Substitutions in a minibinder against a DUF6932 family protein

The target was a DUF6932 family protein from Halomonadaceae, or possibly one domain of it.

Target sequence: MNISEFELTYVKNAHRLALFEAFLKFVEKADEYLHPYQLAVYGSFITNKPSPGDIDVILQGFVRKDKWDEYSPSILRLDGPIHVKPFITMSMDDVYHLKPIDNVIKNFSNTEENKLRYFDIASYVQITF

The site comprised a target strand, the adjoining loop and nearby helices. The starting design was a 68-residue minibinder.

Starting sequence: MRFRYGDYEITIRRFRIQTPGGIVYEIILQARDRNGNVVIQITVIWRTREEAERMAAKALNFIKDFLN

The binder's fourth strand paired with target Pro86, Ile88, Met90 and Met92 through backbone hydrogen bonds, while its helix lay against target Tyr71, Pro73 and Arg77. All structures and binding outcomes below were computed, and none was measured. Each variant was made from the running best and compared with it.

Variant 1. N35H replaced a binder loop asparagine that grazed target Arg117. Carrying N35H, the binder was predicted to attach more firmly, and this variant became the running best. His35 only brushed target Thr111, while binder Arg47 gained a salt bridge to target Asp93. That ion pair may have helped, but the histidine's own contacts did not explain the gain.

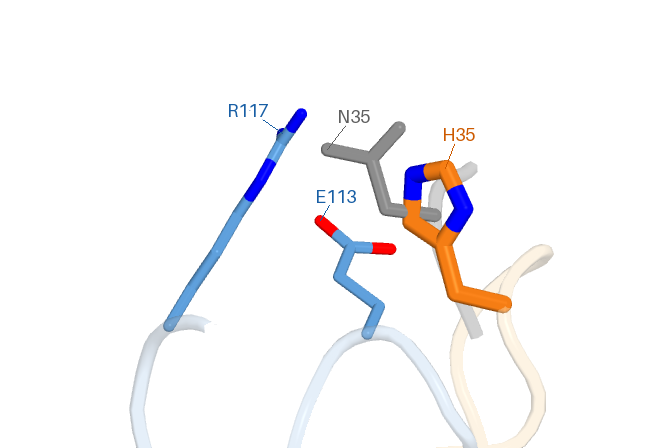
N35H near target Glu113 and Arg117, with the old side chain in gray, the new one in orange and target residues in blue. These views use one predicted model apiece and draw its polar contacts as dashes; some don't hold up in repeat predictions, and the text doesn't count them.

Variant 2. I17V shortened a residue in the binder's second strand that had no lasting target contact. The I17V form was predicted to grip about as tightly and was not kept. Val17 also stayed clear of the target, so the missing methyl group probably mattered little.

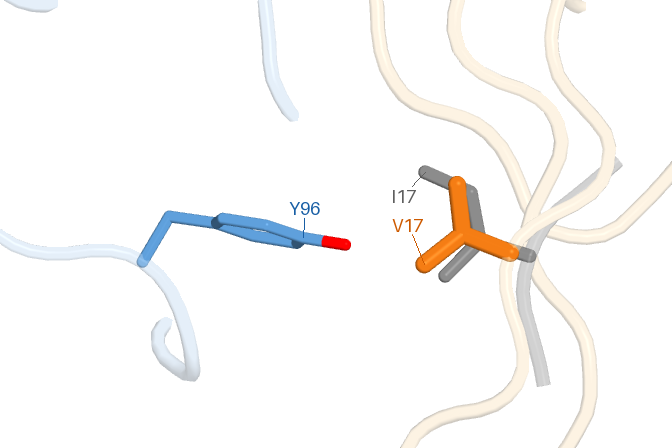
I17V with target Tyr96.

Variant 3. F66S replaced a phenylalanine in the binder's helix that lay against target Arg77 and Pro86 and made a backbone hydrogen bond to Arg77. Our calculations indicated that F66S disfavored complex formation, and it was discarded. Ser66 merely grazed target Pro73, and the hydrogen bond was gone. A small polar side chain presumably could not cover the proline and arginine surfaces as the ring had.

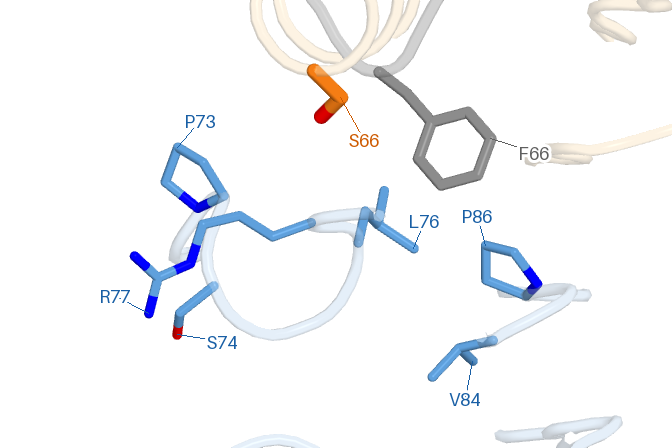
F66S among target Pro73, Arg77, Val84 and Pro86.

Variant 4. I42F enlarged a residue in the binder's fourth strand that brushed target Ile88, and F66V removed the ring beside target Arg77 and Pro86. With both, the binder was predicted to attach less firmly, and neither was kept. Phe42 settled against target Tyr71 and Ile88, but Val66 only skimmed Pro73 and Arg77. Losing the ring was the likelier cause, although the substitutions were not separated.

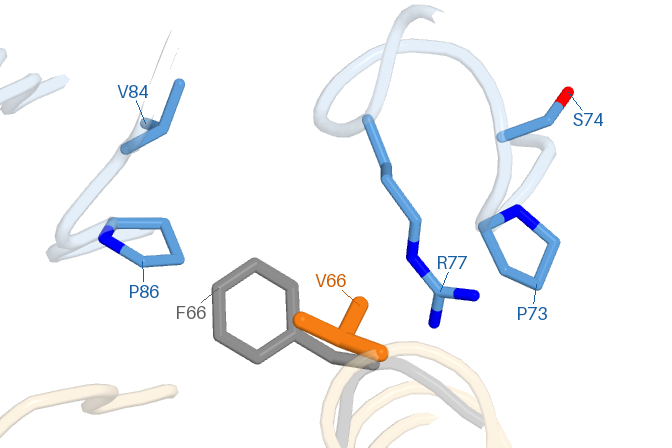
F66V among target Pro73, Arg77, Val84 and Pro86.

Variant 5. W46F changed a fourth-strand binder residue resting on target Trp68 and Met92, while F66Q placed an amide where the ring had met Arg77 and Pro86. This form was predicted to grip far less tightly and was dropped. Phe46 retained both partners. Gln66 lay against target Pro73 and Arg77 but lacked the Pro86 contact and the hydrogen bond, which may have accounted for part of the loss.

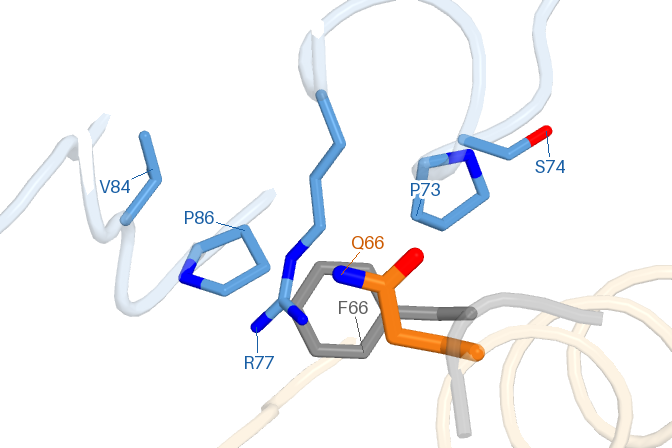
F66Q among target Pro73, Arg77, Val84 and Pro86.

Variant 6. F66I again replaced the binder ring at target Arg77 and Pro86, and N68E changed the binder's last residue, which grazed Arg77. Our calculations indicated that the pair strongly disfavored complex formation, and it was set aside. Ile66 met target Leu76 instead, and Glu68 made no stable contact despite its opposite charge to Arg77. Together with the earlier variants, this suggested that position 66 needed the ring's size and shape as well as its hydrophobicity.

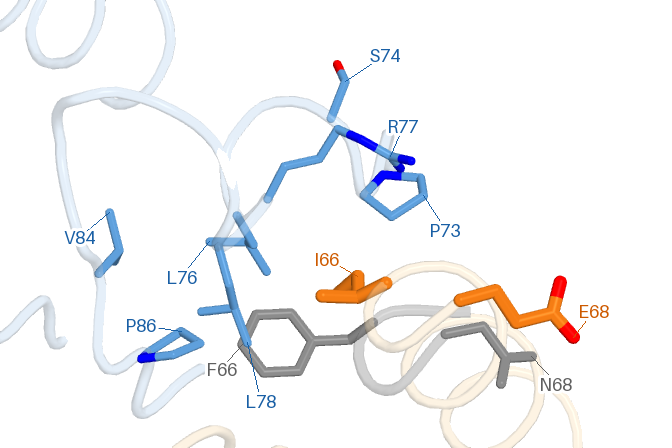
F66I and N68E near target Pro73, Leu76, Arg77 and Pro86.

Variant 7. V44D introduced a charge into the binder's fourth strand, where valine had rested against target Met90. Carrying V44D, the binder was predicted to attach far less firmly, and the variant was discarded. The complex could not be modelled reliably, so no new contacts could be assigned. A carboxylate is costly to bury against methionine, and aspartate is a poor strand former; either could have disrupted the pairing.

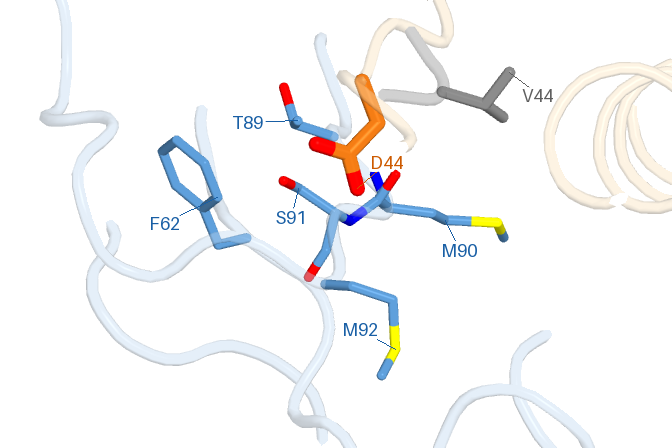
V44D laid onto the earlier design's pose, near target Thr89, Met90, Ser91 and Met92.

Variant 8. N37Y enlarged a binder loop residue in light contact with target Phe108, Asn110 and Thr111. The N37Y form was expected to grip about as tightly and was not adopted. Tyr37 lay against target Asp120 and hydrogen-bonded to it. An exposed hydrogen bond competes with water, which may explain the lack of benefit.

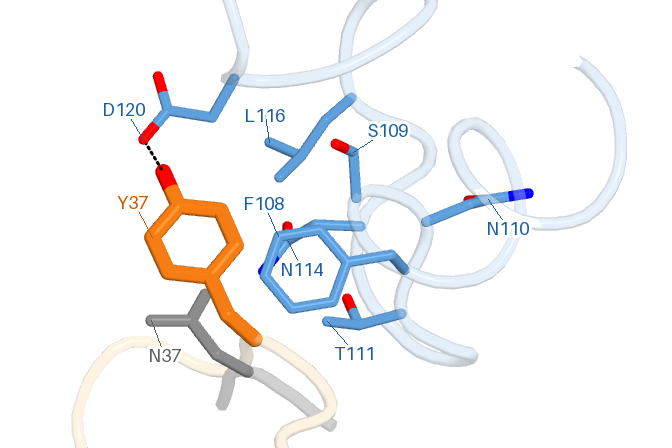
N37Y near target Phe108, Asn110, Thr111 and Asp120.

Variant 9. N37L changed the same binder asparagine near target Phe108, and N68Y replaced the terminal one grazing target Arg77. Our calculations indicated that the pair was roughly neutral toward complex formation, so the running best stood. Leu37 nestled against target Lys85, Phe108 and Tyr118, while Tyr68 still only brushed Arg77. The contacts did not show why the added packing brought no net gain.

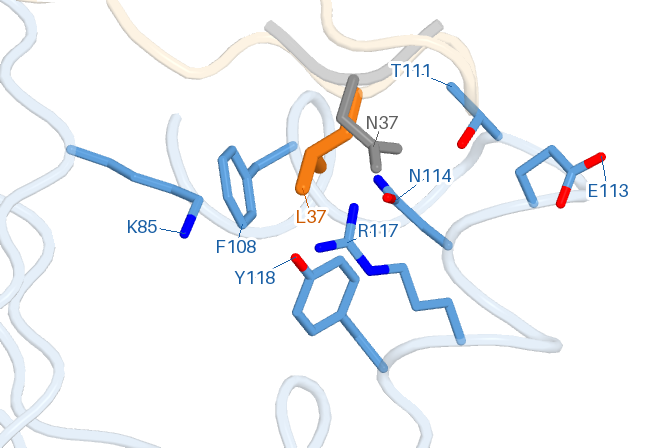
N37L near target Lys85, Phe108 and Tyr118.

Variant 10. V24I and V39I each added a methyl group to a binder strand. Val24 had skimmed target Tyr96, and Val39 had skimmed target Val84, Lys85, Pro86 and Phe108. With both, the binder was predicted to attach with similar firmness, and neither was kept. Ile24 leaned on Tyr96, whereas Ile39 remained in slight contact and lost Phe108. These changes were probably too small and peripheral to matter.

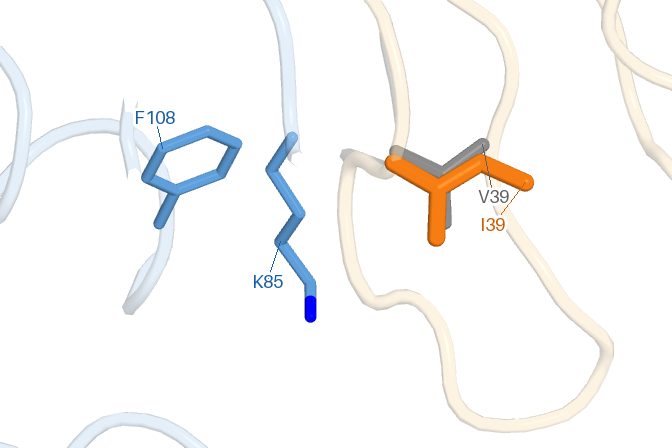
V39I beside target Lys85 and Phe108.

Variant 11. N37I replaced the binder asparagine grazing target Phe108, Asn110 and Thr111, and W46M replaced the binder tryptophan on target Trp68 and Met92. This form was predicted to grip more tightly and became the running best. Ile37 lay against target Asn114 and Tyr118, Met46 kept both of the tryptophan's partners, and binder Ile45 lost contact with target Tyr96. Isoleucine may have suited its patch, or flexible methionine may have fitted more easily, but neither substitution was tested alone.

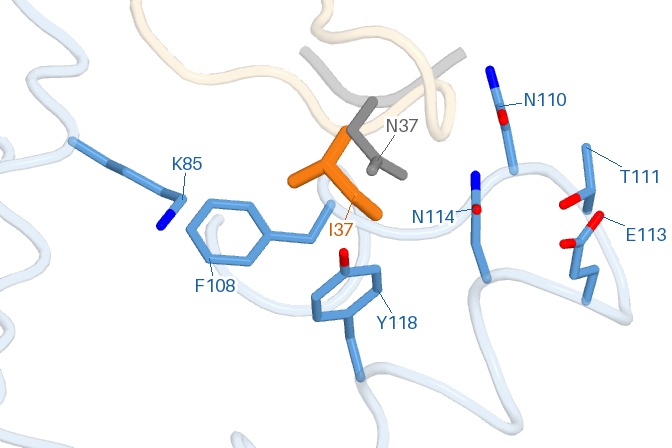
N37I near target Phe108, Asn110, Asn114 and Tyr118.

Variant 12. A31G removed a methyl group in the binder's third strand, at a position with no persistent target contact. Our calculations indicated that A31G was about neutral toward complex formation, and it was not kept. Gly31 likewise stayed off the target, which probably explained the indifference.

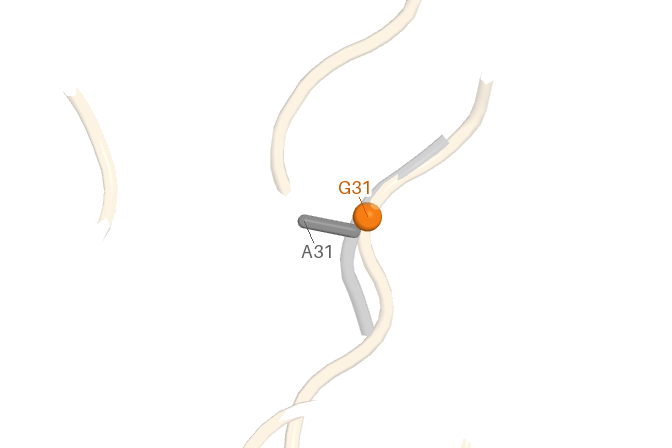
A31G, with no target residue close enough to be drawn.

Variant 13. F62V shrank a binder helix residue lying against target Tyr71, Pro73 and Met90. Carrying F62V, the binder was predicted to attach with about equal firmness, and the running best was unchanged. Val62 retained Tyr71 and Pro73 but not Met90, and binder Ile37 lost target Tyr118. A smaller nonpolar side chain apparently sufficed here, in contrast to position 66.

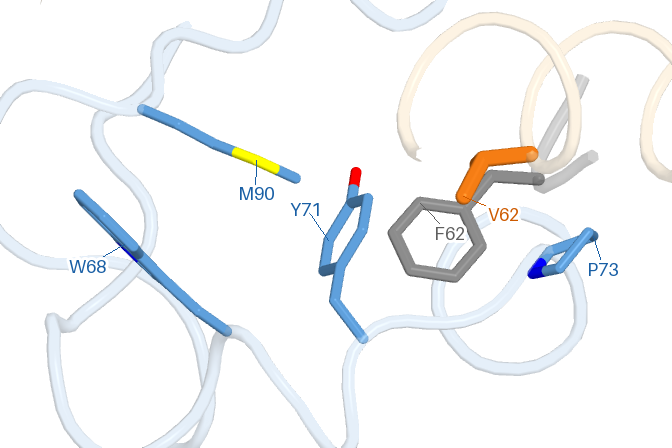
F62V among target Trp68, Tyr71, Pro73 and Met90.

Variant 14. I45T changed a binder strand residue that touched target Ser91 and paired through its backbone with Met90 and Met92. R47V removed the binder loop arginine that formed a salt bridge with target Asp93. This form was predicted to grip less tightly and was discarded. Thr45 preserved the isoleucine's contacts, but Val47 made no lasting ones. The lost salt bridge was a plausible cause, though the smaller, more polar threonine may also have contributed.

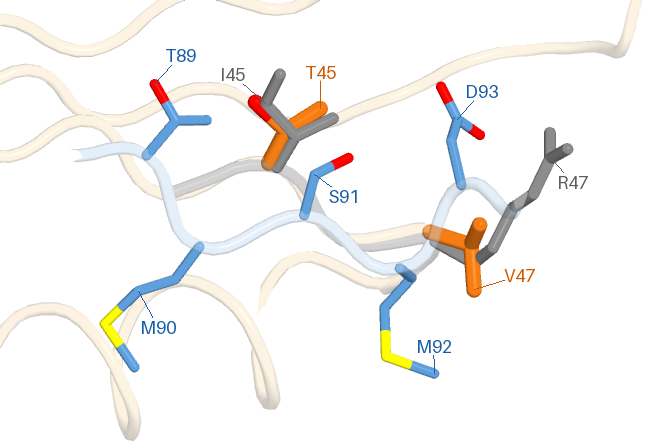
I45T and R47V beside target Met90, Ser91, Met92 and Asp93.

Variant 15. M55W enlarged a binder helix residue resting on target Trp68, and F62V again removed the ring at target Tyr71, Pro73 and Met90. Our calculations indicated that the pair was roughly neutral toward complex formation, and it was not adopted. Trp55 reached both Trp68 and Met90, while Val62 kept Tyr71 and Pro73. Since F62V alone had also been neutral, the extra bulk at position 55 seemed to add little.

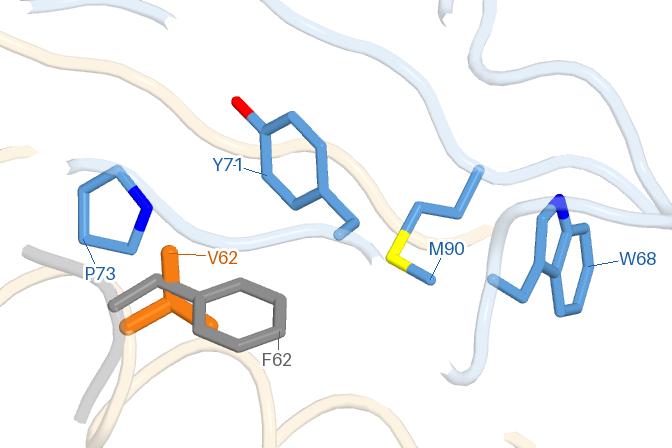
F62V, from the variant also carrying M55W, among target Trp68, Tyr71, Pro73 and Met90.

Variant 16. I45A trimmed the binder strand residue that touched target Ser91 and hydrogen-bonded to the backbone of Met90 and Met92. Carrying I45A, the binder was predicted to attach less firmly, and it was not kept. Ala45 retained those contacts and, like binder Glu26, gained one with target Tyr96, while binder Phe62 lost target Met90. These shifts gave no clear explanation. Isoleucine's greater nonpolar bulk may have supported the paired strand, which would also fit the threonine variant.

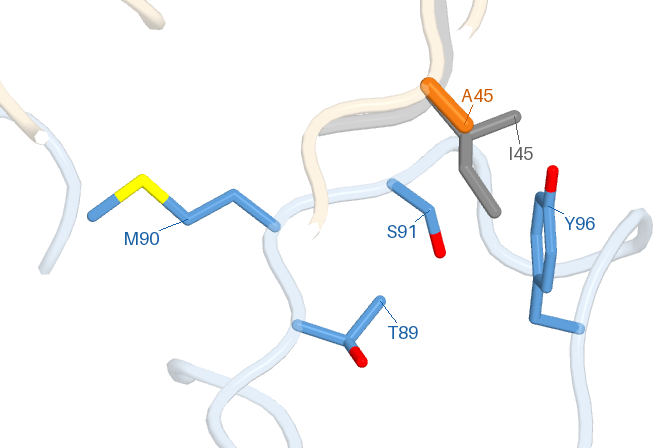
I45A near target Thr89, Met90, Ser91 and Tyr96.

The best design overall was variant 11, which carried N35H, N37I and W46M and was predicted to bind far better than the starting design.

Final sequence: MRFRYGDYEITIRRFRIQTPGGIVYEIILQARDRHGIVVIQITVIMRTREEAERMAAKALNFIKDFLN

Its interface was modelled with confidence. In this model, binder His35 lay against target Arg117 and hydrogen-bonded to it, contacts not seen when the histidine was first introduced.

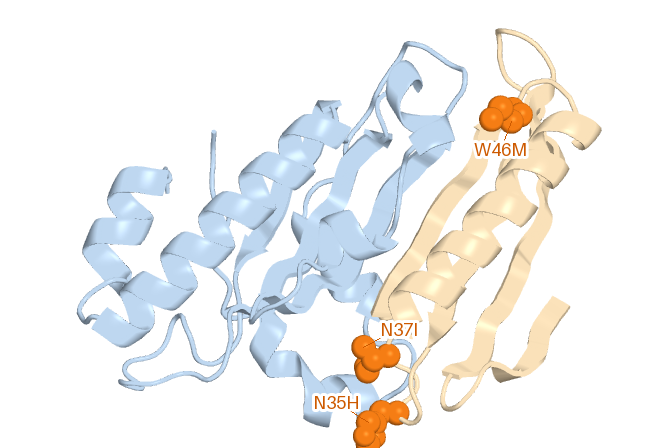
The final complex, with the target in pale blue, the binder in pale orange and side chains that differ from the start as orange spheres.

For this target, the predictions favored a binder strand whose positions 41, 43 and 45 paired with the target backbone from Pro86 to Met92. Along it, they favored nonpolar valine at 44 against target Met90 and isoleucine at 45, followed by arginine at 47 near target Asp93, although the arginine's contribution was not isolated. In the binder's helix, they favored phenylalanine at 66 against target Pro73, Arg77 and Pro86, whereas position 62 accepted a smaller nonpolar residue. They also favored histidine at binder position 35 and, as a pair, isoleucine at 37 near target Asn114 and Tyr118 with methionine at 46 on target Trp68 and Met92.

The predictions argued against aspartate at binder position 44, shrinking position 45, and replacing the ring at 66 with a polar or branched aliphatic side chain. Extra contacts from tyrosine at 37 or tryptophan at 55, and small changes away from the interface, brought no predicted benefit.